User: How can an antibody Fv grip a surface that mixes greasy side chains, charged groups and exposed backbone? The target is a phage tail assembly chaperone from Burkholderiaceae, possibly just one domain of it.

Target: MLITIIREKYPVLEHGRDFFVGHPIDERSGKQCGEPFIAVWRSTEIAQPDADLLRQEFSANEGTYRTLLARTYRDRLLRASDARVNVPPDAPESFRANAAAWEQYRQALRELTGQPGFPFDIQWPVAPV

Starting Fv: VH: EVQLVESGGGLVQPGKSLKLSCEASGFFFYGNDDHWVRQAPGRGLESVAYINDVGSEIKYADAVKGRFTVSRDNAKNLLFLQMNILKSEDTAMYYCARLYEDILYWGQGTMVTVSS VL: DIQMTQSPSSLPASLGDRVTINCQASQDIRNRLNWYQQKPGKAPKLLIYYASLLLDGVPSRFSGSGSGRDSSFTISSLESEDIGSYYCQQGYSSPLTFGPGTKLEIK

Modelled complex:
């Protein structure tokens, strides 16, 4: 999340050019074992932010951040499935039935923001096979 | 704490099929691009399949094209590798690996042995 | 796909030696190059990302450099726990791809 928070707050900055976020790694297992941190900050025009204060800001605005990211991800899922519903009218019945299942999936995605738990408890629709 | 756990490996005969699973936990729902990476005994790491976070981009290594299928179920946090027409050269440790916030996270691996 | 090569494929060295491993990409990958250490029976462990940035907890004897198509990895003074295999990995373009590896052995 730290990269996402920094990009939202400082849109002119690029991860991998202007700043680098690291994860603490357990030396034995090689697995993540702590909070992300700012490993390198190269901007001279924008002061390096405090990672803990950024996380506090995210927590204070978590619903807004979650809504933005959920809508972005949903819209990408919709675009990724566009071809699944575009079936010729003379296609075999199995293709038409599959397209109907994909349309139901896409409708569930369109209704995502209306879920009772949105944006904190999101029941992502299951894509058809 | 993020975690990836592979399962479904085992001993199979050539020409048979096997399906690997990877369960992801602790990851945020956004921006998770996944790979299957294998390592034959005494050999290097090889990326065999890739699927982006929404499933719109899928790629395979040449050696497995037409035989392996990668898929994901984002609602259940699952990644799959369907391996068909297995060959002895497919014998390897199979890792799922997830790219999240420019870091590649790894599971522990599941061993697949293809032998008569 | 971006093809990666490494040299040498095998590297016998003595304790205290300075060792260098080279990695080449089939196209410009800027600084999007990672280095991994792998012990037998373990998943790869990330040591260096963005060509030169050490992960927290990685000993300072490890270093990396490079840009464009060529990168290198250096251990300034080899220690016995550094035995293992080392892989470069490009992070520029999907699918992410790996070098063939370098097996580092103590003489």
């Amino acid at each position: 999340m730290l990269i996402t928070i920094i990009r939202e707050k400082y849109p002119v900055l690029e991860h991998g050019r202007d700043f680098f976020v690291g994860h603490p790694i357990d030396e034995r297992s090689g697995k993540q074992c702590g909070e992300p941190f700012i490993a390198v900050w190269r901007s001279t025009e924008i002061a390096q932010p405090d990672a803990d204060l950024l996380r506090q800001e995210f927590s204070a605005n978590e619903g807004t951040y979650r809504t933005l990211l959920a809508r972005t991800y949903r819209d990408r899922l919709l675009r990724a499935s566009d071809a699944r519903v575009n079936v010729p009218p003379d296609a075999p019945e199995s293709f038409r039935a599959n397209a109907a299942a994909w349309e139901q999936y896409r409708q569930a995605l369109r209704e995502l923001t209306g879920q009772p738990g949105f944006p904190f408890d999101i029941q992502w629709p299951v894509a058809p096979v | 704490e993020v975690q990836l756990v592979e399962s479904g490996g085992g001993l199979v005969q050539p020409g048979k099929s096997l399906k690997l699973s990877c369960e992801a936990s602790g990851f945020f729902f956004y921006g998770n691009d996944d790979h299957w990476v294998r390592q034959a005994p005494g050999r290097g790491l090889e990326s065999v399949a890739y699927i982006n976070d929404v499933g719109s981009e899928i790629k395979y290594a040449d050696a497995v094209k037409g035989r392996f299928t990668v898929s994901r179920d984002n609602a259940k946090n699952l990644l799959f590798l369907q391996m068909n027409i297995l060959k002895s050269e497919d014998t390897a440790m199979y890792y799922c690996a997830r790219l999240y916030e420019d870091i590649l996270y790894w599971g522990q691996g599941t061993m697949v042995t293809v032998s008569s | 796909d971006i093809q990666m090569t490494q040299s040498p494929s095998s590297l016998p060295a003595s304790l205290g030696d300075r060792v260098t491993i080279n990695c080449q990409a089939s196209q410009d990958i800027r600084n999007r190059l990672n280095w991994y250490q792998q012990k037998p029976g373990k998943a790869p462990k990330l040591l260096i990302y963005y060509a030169s940035l050490l992960l927290d907890g990685v000993p300072s004897r490890f270093s990396g450099s490079g840009s464009g198509r060529d990168s290198s990895f250096t251990i300034s003074s080899l220690e016995s726990e550094d035995i293992g295999s080392y892989y470069c990995q490009q992070g520029y373009s999907s699918p992410l791809t790996f070098g063939p590896g370098t097996k580092l052995e103590i003489k």

Model: It must cover nonpolar patches while compensating polar groups for the water they lose. Structures and binding outcomes here are computed, with no experimental measurements behind them. Numbering is sequential along each chain; binder residues carry VH or VL, and all others are the target's.

User: What happens with VH I103F in CDR-H3 and VL D56Y in CDR-L2?

Model: The pair is predicted to boost binding and becomes the current lead. VH Phe103 keeps isoleucine's contact with His23 and adds Gln32. VL Tyr56 lies against Phe37, as aspartate does, but adds Pro24 and a backbone-to-backbone hydrogen bond with Ile25. Broad rings plausibly cover these surfaces better, though neither edit is isolated.

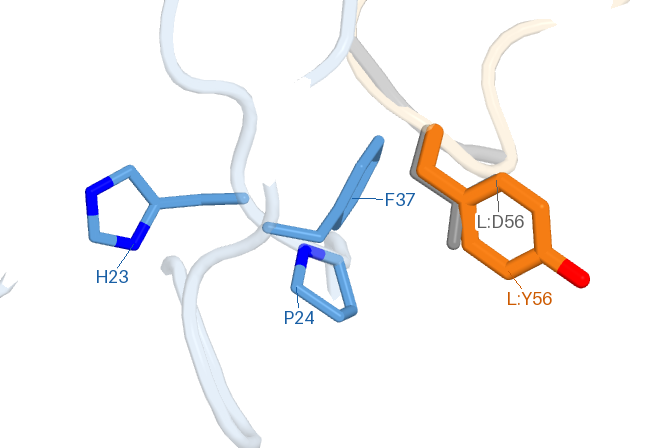
VL D56Y beside target His23, Pro24 and Phe37, with the old side chain gray, the new one orange and target residues blue. Dashes in these pictures mark polar contacts in a single prediction; the text counts only contacts that most of the models share.

User: And VH E101D in CDR-H3 with VL Y56F?

Model: This candidate is a poorer predicted binder, so both edits are dropped. VH Asp101 retains glutamate's hydrogen bonds to the backbone of Met1 through Thr4, and VL Phe56 keeps tyrosine's partners. The contacts leave the decline unexplained.

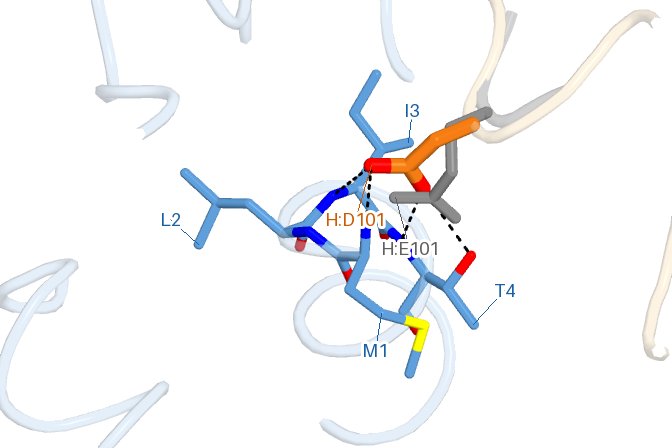
VH E101D with target Met1, Leu2, Ile3 and Thr4.

User: What about VL N31M in CDR-L1?

Model: The predicted effect is negative. VL Asn31 hydrogen-bonds to the Gly16 backbone, whereas methionine only grazes Arg42. Losing the amide that makes this bond is the likely cost.

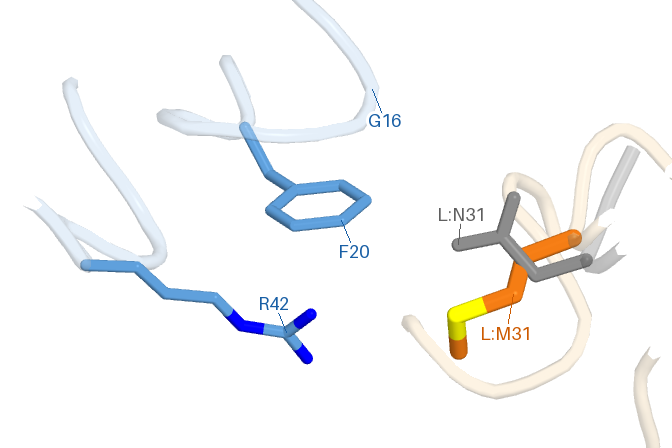
VL N31M near target Gly16, Phe20 and Arg42.

User: How does VH F28Q in CDR-H1 fare with VH D102T in CDR-H3?

Model: It is predicted to be severely damaging. VH Phe28 rests against Met1, Arg66 and Leu69, but glutamine keeps only Met1. VH Thr102 still touches His15 without aspartate's hydrogen bond. Either loss, nonpolar or polar, could be responsible.

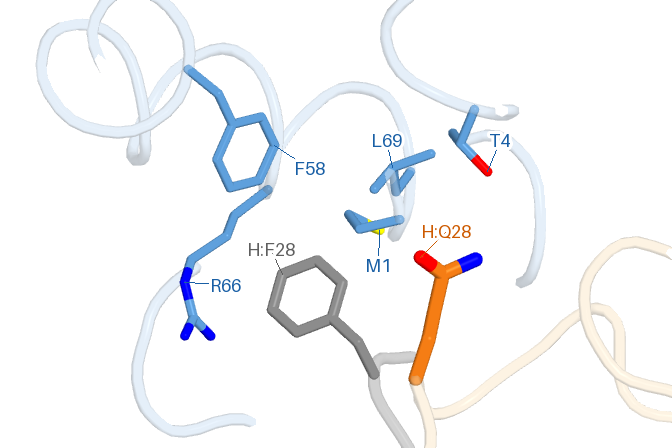
VH F28Q with target Met1, Thr4, Phe58, Arg66 and Leu69.

User: What does VL Y50F do in CDR-L2?

Model: It outperforms the current lead in silico and replaces it. The ring stays against His15, Gly16 and Phe20, giving up its hydrogen bond to His15. Meanwhile, VL Arg32 gains a salt bridge to Glu14 and a bond to the His15 backbone. Removing the hydroxyl may let this loop settle more favorably.

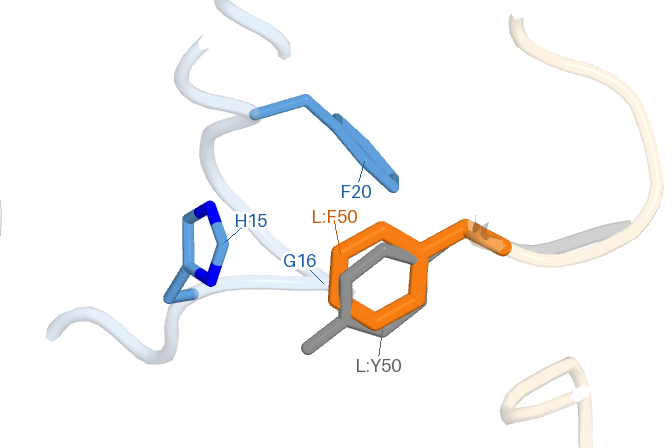
VL Y50F against target His15, Gly16 and Phe20.

User: And VL R30I in CDR-L1?

Model: It is predicted to be tolerated, without gain, so arginine stays. Its salt bridge to Glu14 disappears, and isoleucine finds no lasting partner. That bridge seems dispensable, perhaps because VL Arg32 also pairs with Glu14 in the current lead.

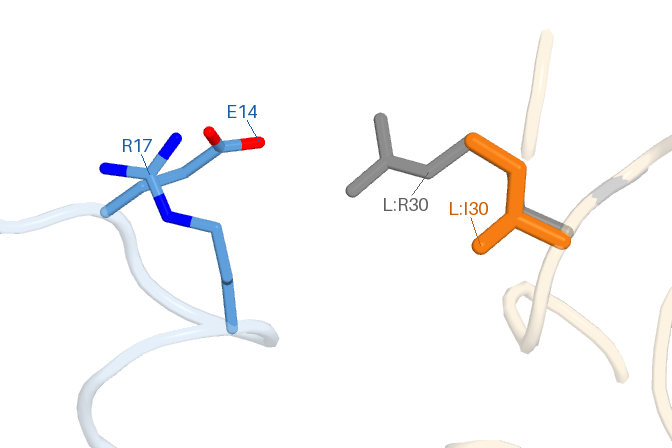
VL R30I near target Glu14 and Arg17.

User: What about VL Y49R in the framework?

Model: It is predicted to diminish binding sharply. VL Tyr49 leans on Val21 and hydrogen-bonds to its backbone. With arginine, no reliable binding arrangement emerges, so any explanation is tentative: a flexible charge may fit poorly against this strand.

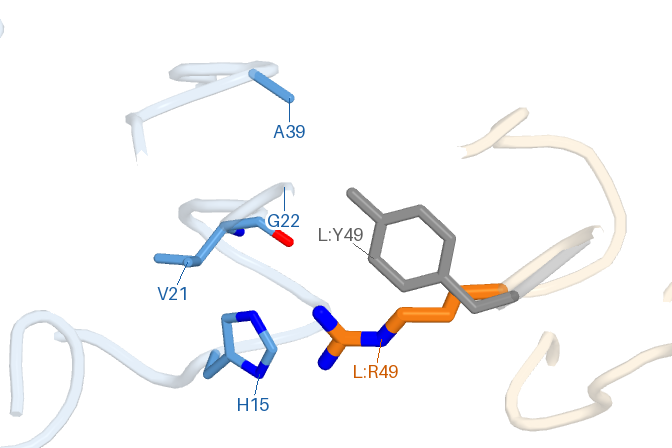
VL Y49R, laid onto the earlier design's pose, with target His15, Val21, Gly22 and Ala39.

User: How about VH Y30I in CDR-H1 with VH V54L in CDR-H2?

Model: The predicted effect is neutral, and neither is kept. VH Ile30 holds tyrosine's Tyr73 contact but trades Leu69 and Thr72 for Trp124. VH Leu54 retains Tyr73, Arg76 and Leu77 while losing Ala80. This helical face appears to accept alternative hydrophobic shapes.

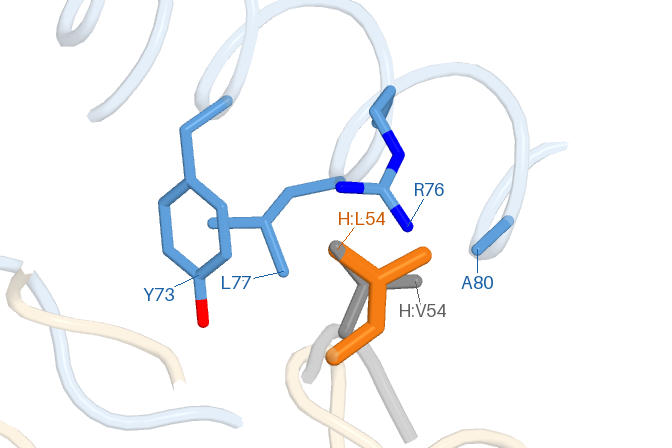
VH V54L with target Tyr73, Arg76, Leu77 and Ala80.

User: And VH F28V with VH F103L?

Model: The candidate underperforms in silico. VH Val28 loses Met1 and Leu69 and merely brushes Arg66, while neighboring VH Phe29 also sheds contacts. VH Leu103 still meets His23. Shrinking the first ring offers the more visible explanation, but the edits cannot be separated.

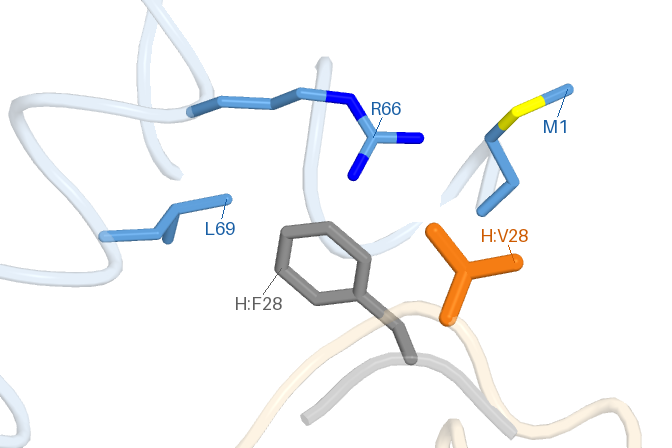
VH F28V near target Met1, Arg66 and Leu69.

User: What of VH Y30H with VH S56V in CDR-H2?

Model: Predicted binding is essentially unchanged, and the current lead stands. VH His30 gives up Leu69, Thr72 and Tyr73, scarcely reaching Trp124. VH Val56 sits against Ala80, which serine only skims. The effects may be small or may cancel.

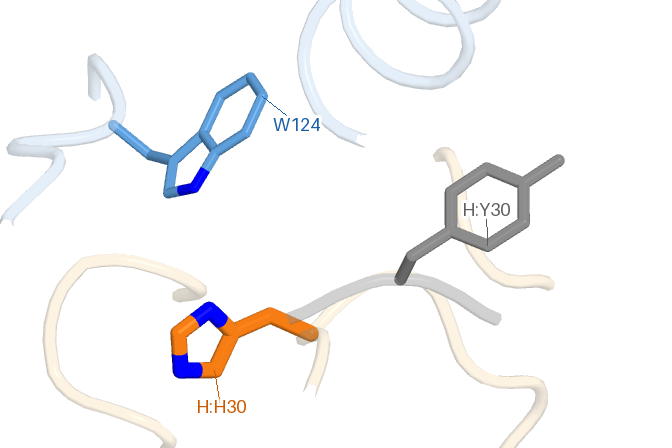
VH Y30H near target Trp124, with the old binder laid onto the new pose.

User: What does VH F103Y do?

Model: It is predicted to be tolerated but no better, so phenylalanine remains. Tyrosine keeps His23 and adds Ile25. There seems to be room for a hydroxyl, though it finds no hydrogen-bond partner on the target.

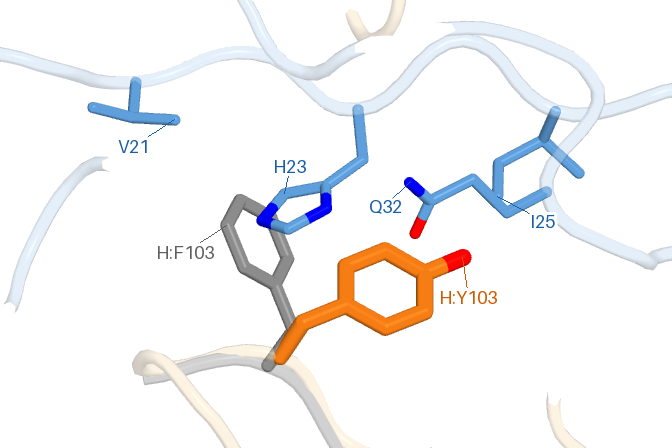
VH F103Y among target Val21, His23, Ile25 and Gln32.

User: And VH E101M?

Model: It is a much poorer predicted binder. VH Glu101 hydrogen-bonds to the backbone of Met1 through Thr4 and to the Thr4 side chain; methionine keeps only a nonpolar contact with Ile3. Backbone NH groups at a helix's start lack partners within the helix, which probably explains why a carboxylate suits this spot.

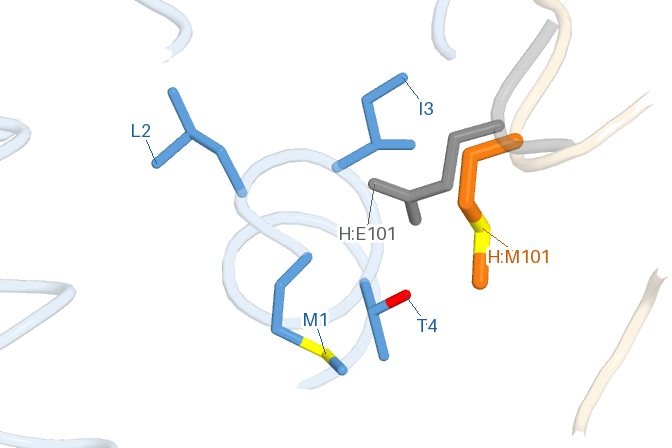
VH E101M with target Met1, Leu2, Ile3 and Thr4.

User: How does VH Y105M in CDR-H3 fare with VL R30W?

Model: Together they are predicted to diminish binding. VH Tyr105 touches and hydrogen-bonds to Gln32, while methionine makes no sustained contact. VL Trp30 exchanges the Glu14 salt bridge for contact with Arg17. Since VL R30I loses that bridge harmlessly, the missing tyrosine is a suspect, though tryptophan's bulk could also hurt.

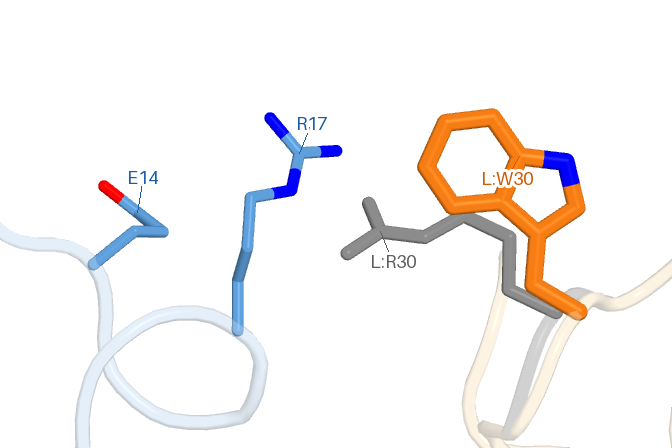
VL R30W near target Glu14 and Arg17.

User: What about VH G31F in CDR-H1 with VH V54I?

Model: The combination is predicted to be advantageous and becomes the current lead. VH Phe31 reaches Leu69, where glycine offers nothing. VH Ile54 keeps Tyr73, Arg76 and Leu77 but loses Ala80. Nearby contacts rearrange, and VH Tyr100 gains a hydrogen bond to the Met1 backbone. Better hydrophobic coverage may explain the gain, which belongs to the pair.

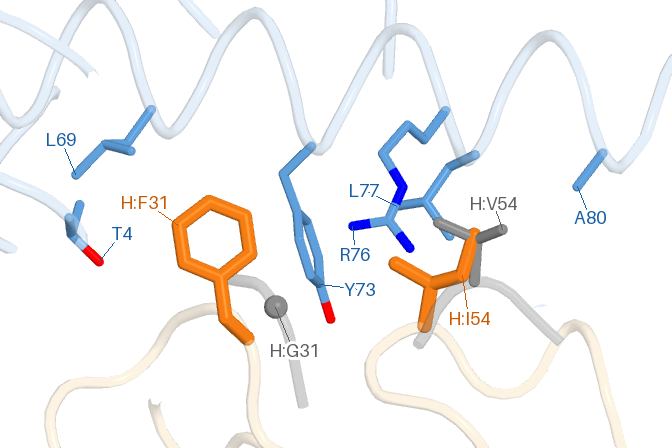
VH V54I and VH G31F with target Thr4, Leu69, Tyr73, Arg76, Leu77 and Ala80.

User: And VH D53N in CDR-H2?

Model: Its predicted effect is negative. VH Asp53 forms a salt bridge with Arg76 and a backbone hydrogen bond to Tyr73; asparagine hardly reaches either. Their sizes are similar, so charge probably matters.

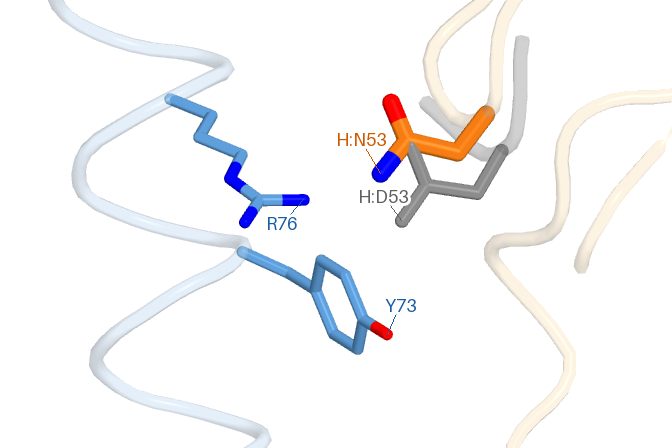
VH D53N near target Tyr73 and Arg76.

User: What happens with VH I54V and VH F103L?

Model: The candidate underperforms heavily in silico and is dropped. VH Val54 keeps Arg76 and Leu77 but loses Tyr73, and VH Leu103 keeps His23 but loses Gln32. Both candidates containing VH F103L decline, hinting that the ring matters, although each carries another edit.

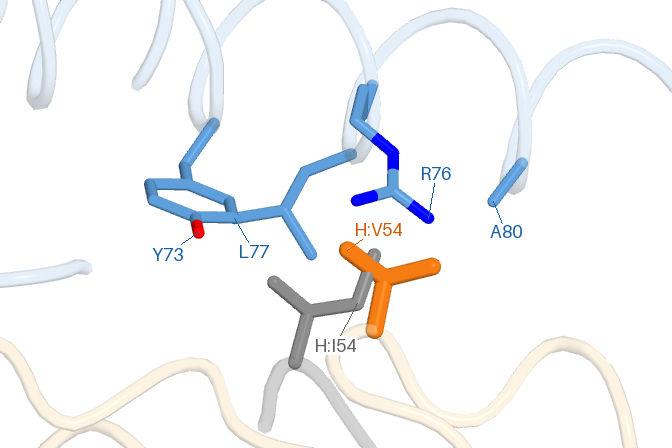
VH I54V with target Tyr73, Arg76, Leu77 and Ala80.

User: Which design comes out best overall?

Model: The one carrying VH G31F, V54I and I103F with VL Y50F and D56Y. It is a far better predicted binder than the start, with a confidently modelled interface.

Final Fv: VH: EVQLVESGGGLVQPGKSLKLSCEASGFFFYFNDDHWVRQAPGRGLESVAYINDIGSEIKYADAVKGRFTVSRDNAKNLLFLQMNILKSEDTAMYYCARLYEDFLYWGQGTMVTVSS VL: DIQMTQSPSSLPASLGDRVTINCQASQDIRNRLNWYQQKPGKAPKLLIYFASLLLYGVPSRFSGSGSGRDSSFTISSLESEDIGSYYCQQGYSSPLTFGPGTKLEIK

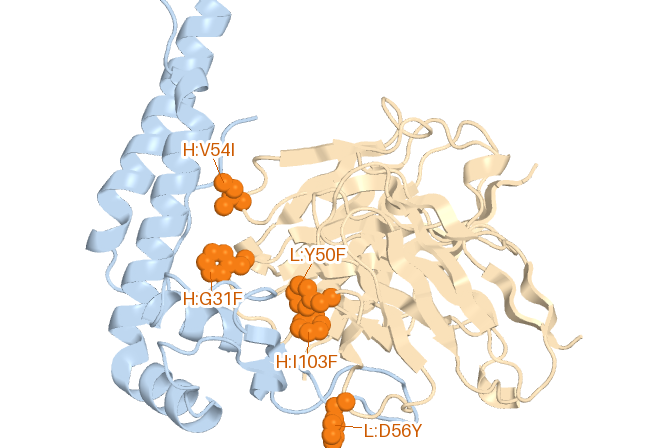
The final complex, with the target pale blue, the binder pale orange and side chains that differ from the start as orange spheres.

User: So what does this target want from a binder?

Model: The predictions favor hydrophobic cover around Leu69, Tyr73, Leu77 and Trp124, supplied by VH Phe28, Phe29, Tyr30, Phe31 and Ile54. They favor carboxylates at VH Glu101 for the target's amino terminus and VH Asp53 for Arg76, plus an amide at VL Asn31 for the Gly16 backbone. Rings suit VL Tyr49 at Val21 and VL Phe50 at His15 and Phe20.

Evidence from paired edits also supports rings at VH 103 and VL 56, and keeping the hydrogen bonds from VH Asp102 to His15 and VH Tyr105 to Gln32. VL 30 and VH 30 appear more forgiving. The predictions argue against removing the anchoring carboxylates, placing arginine at VL 49 and, less certainly, shrinking the rings at VH 28 and VH 103.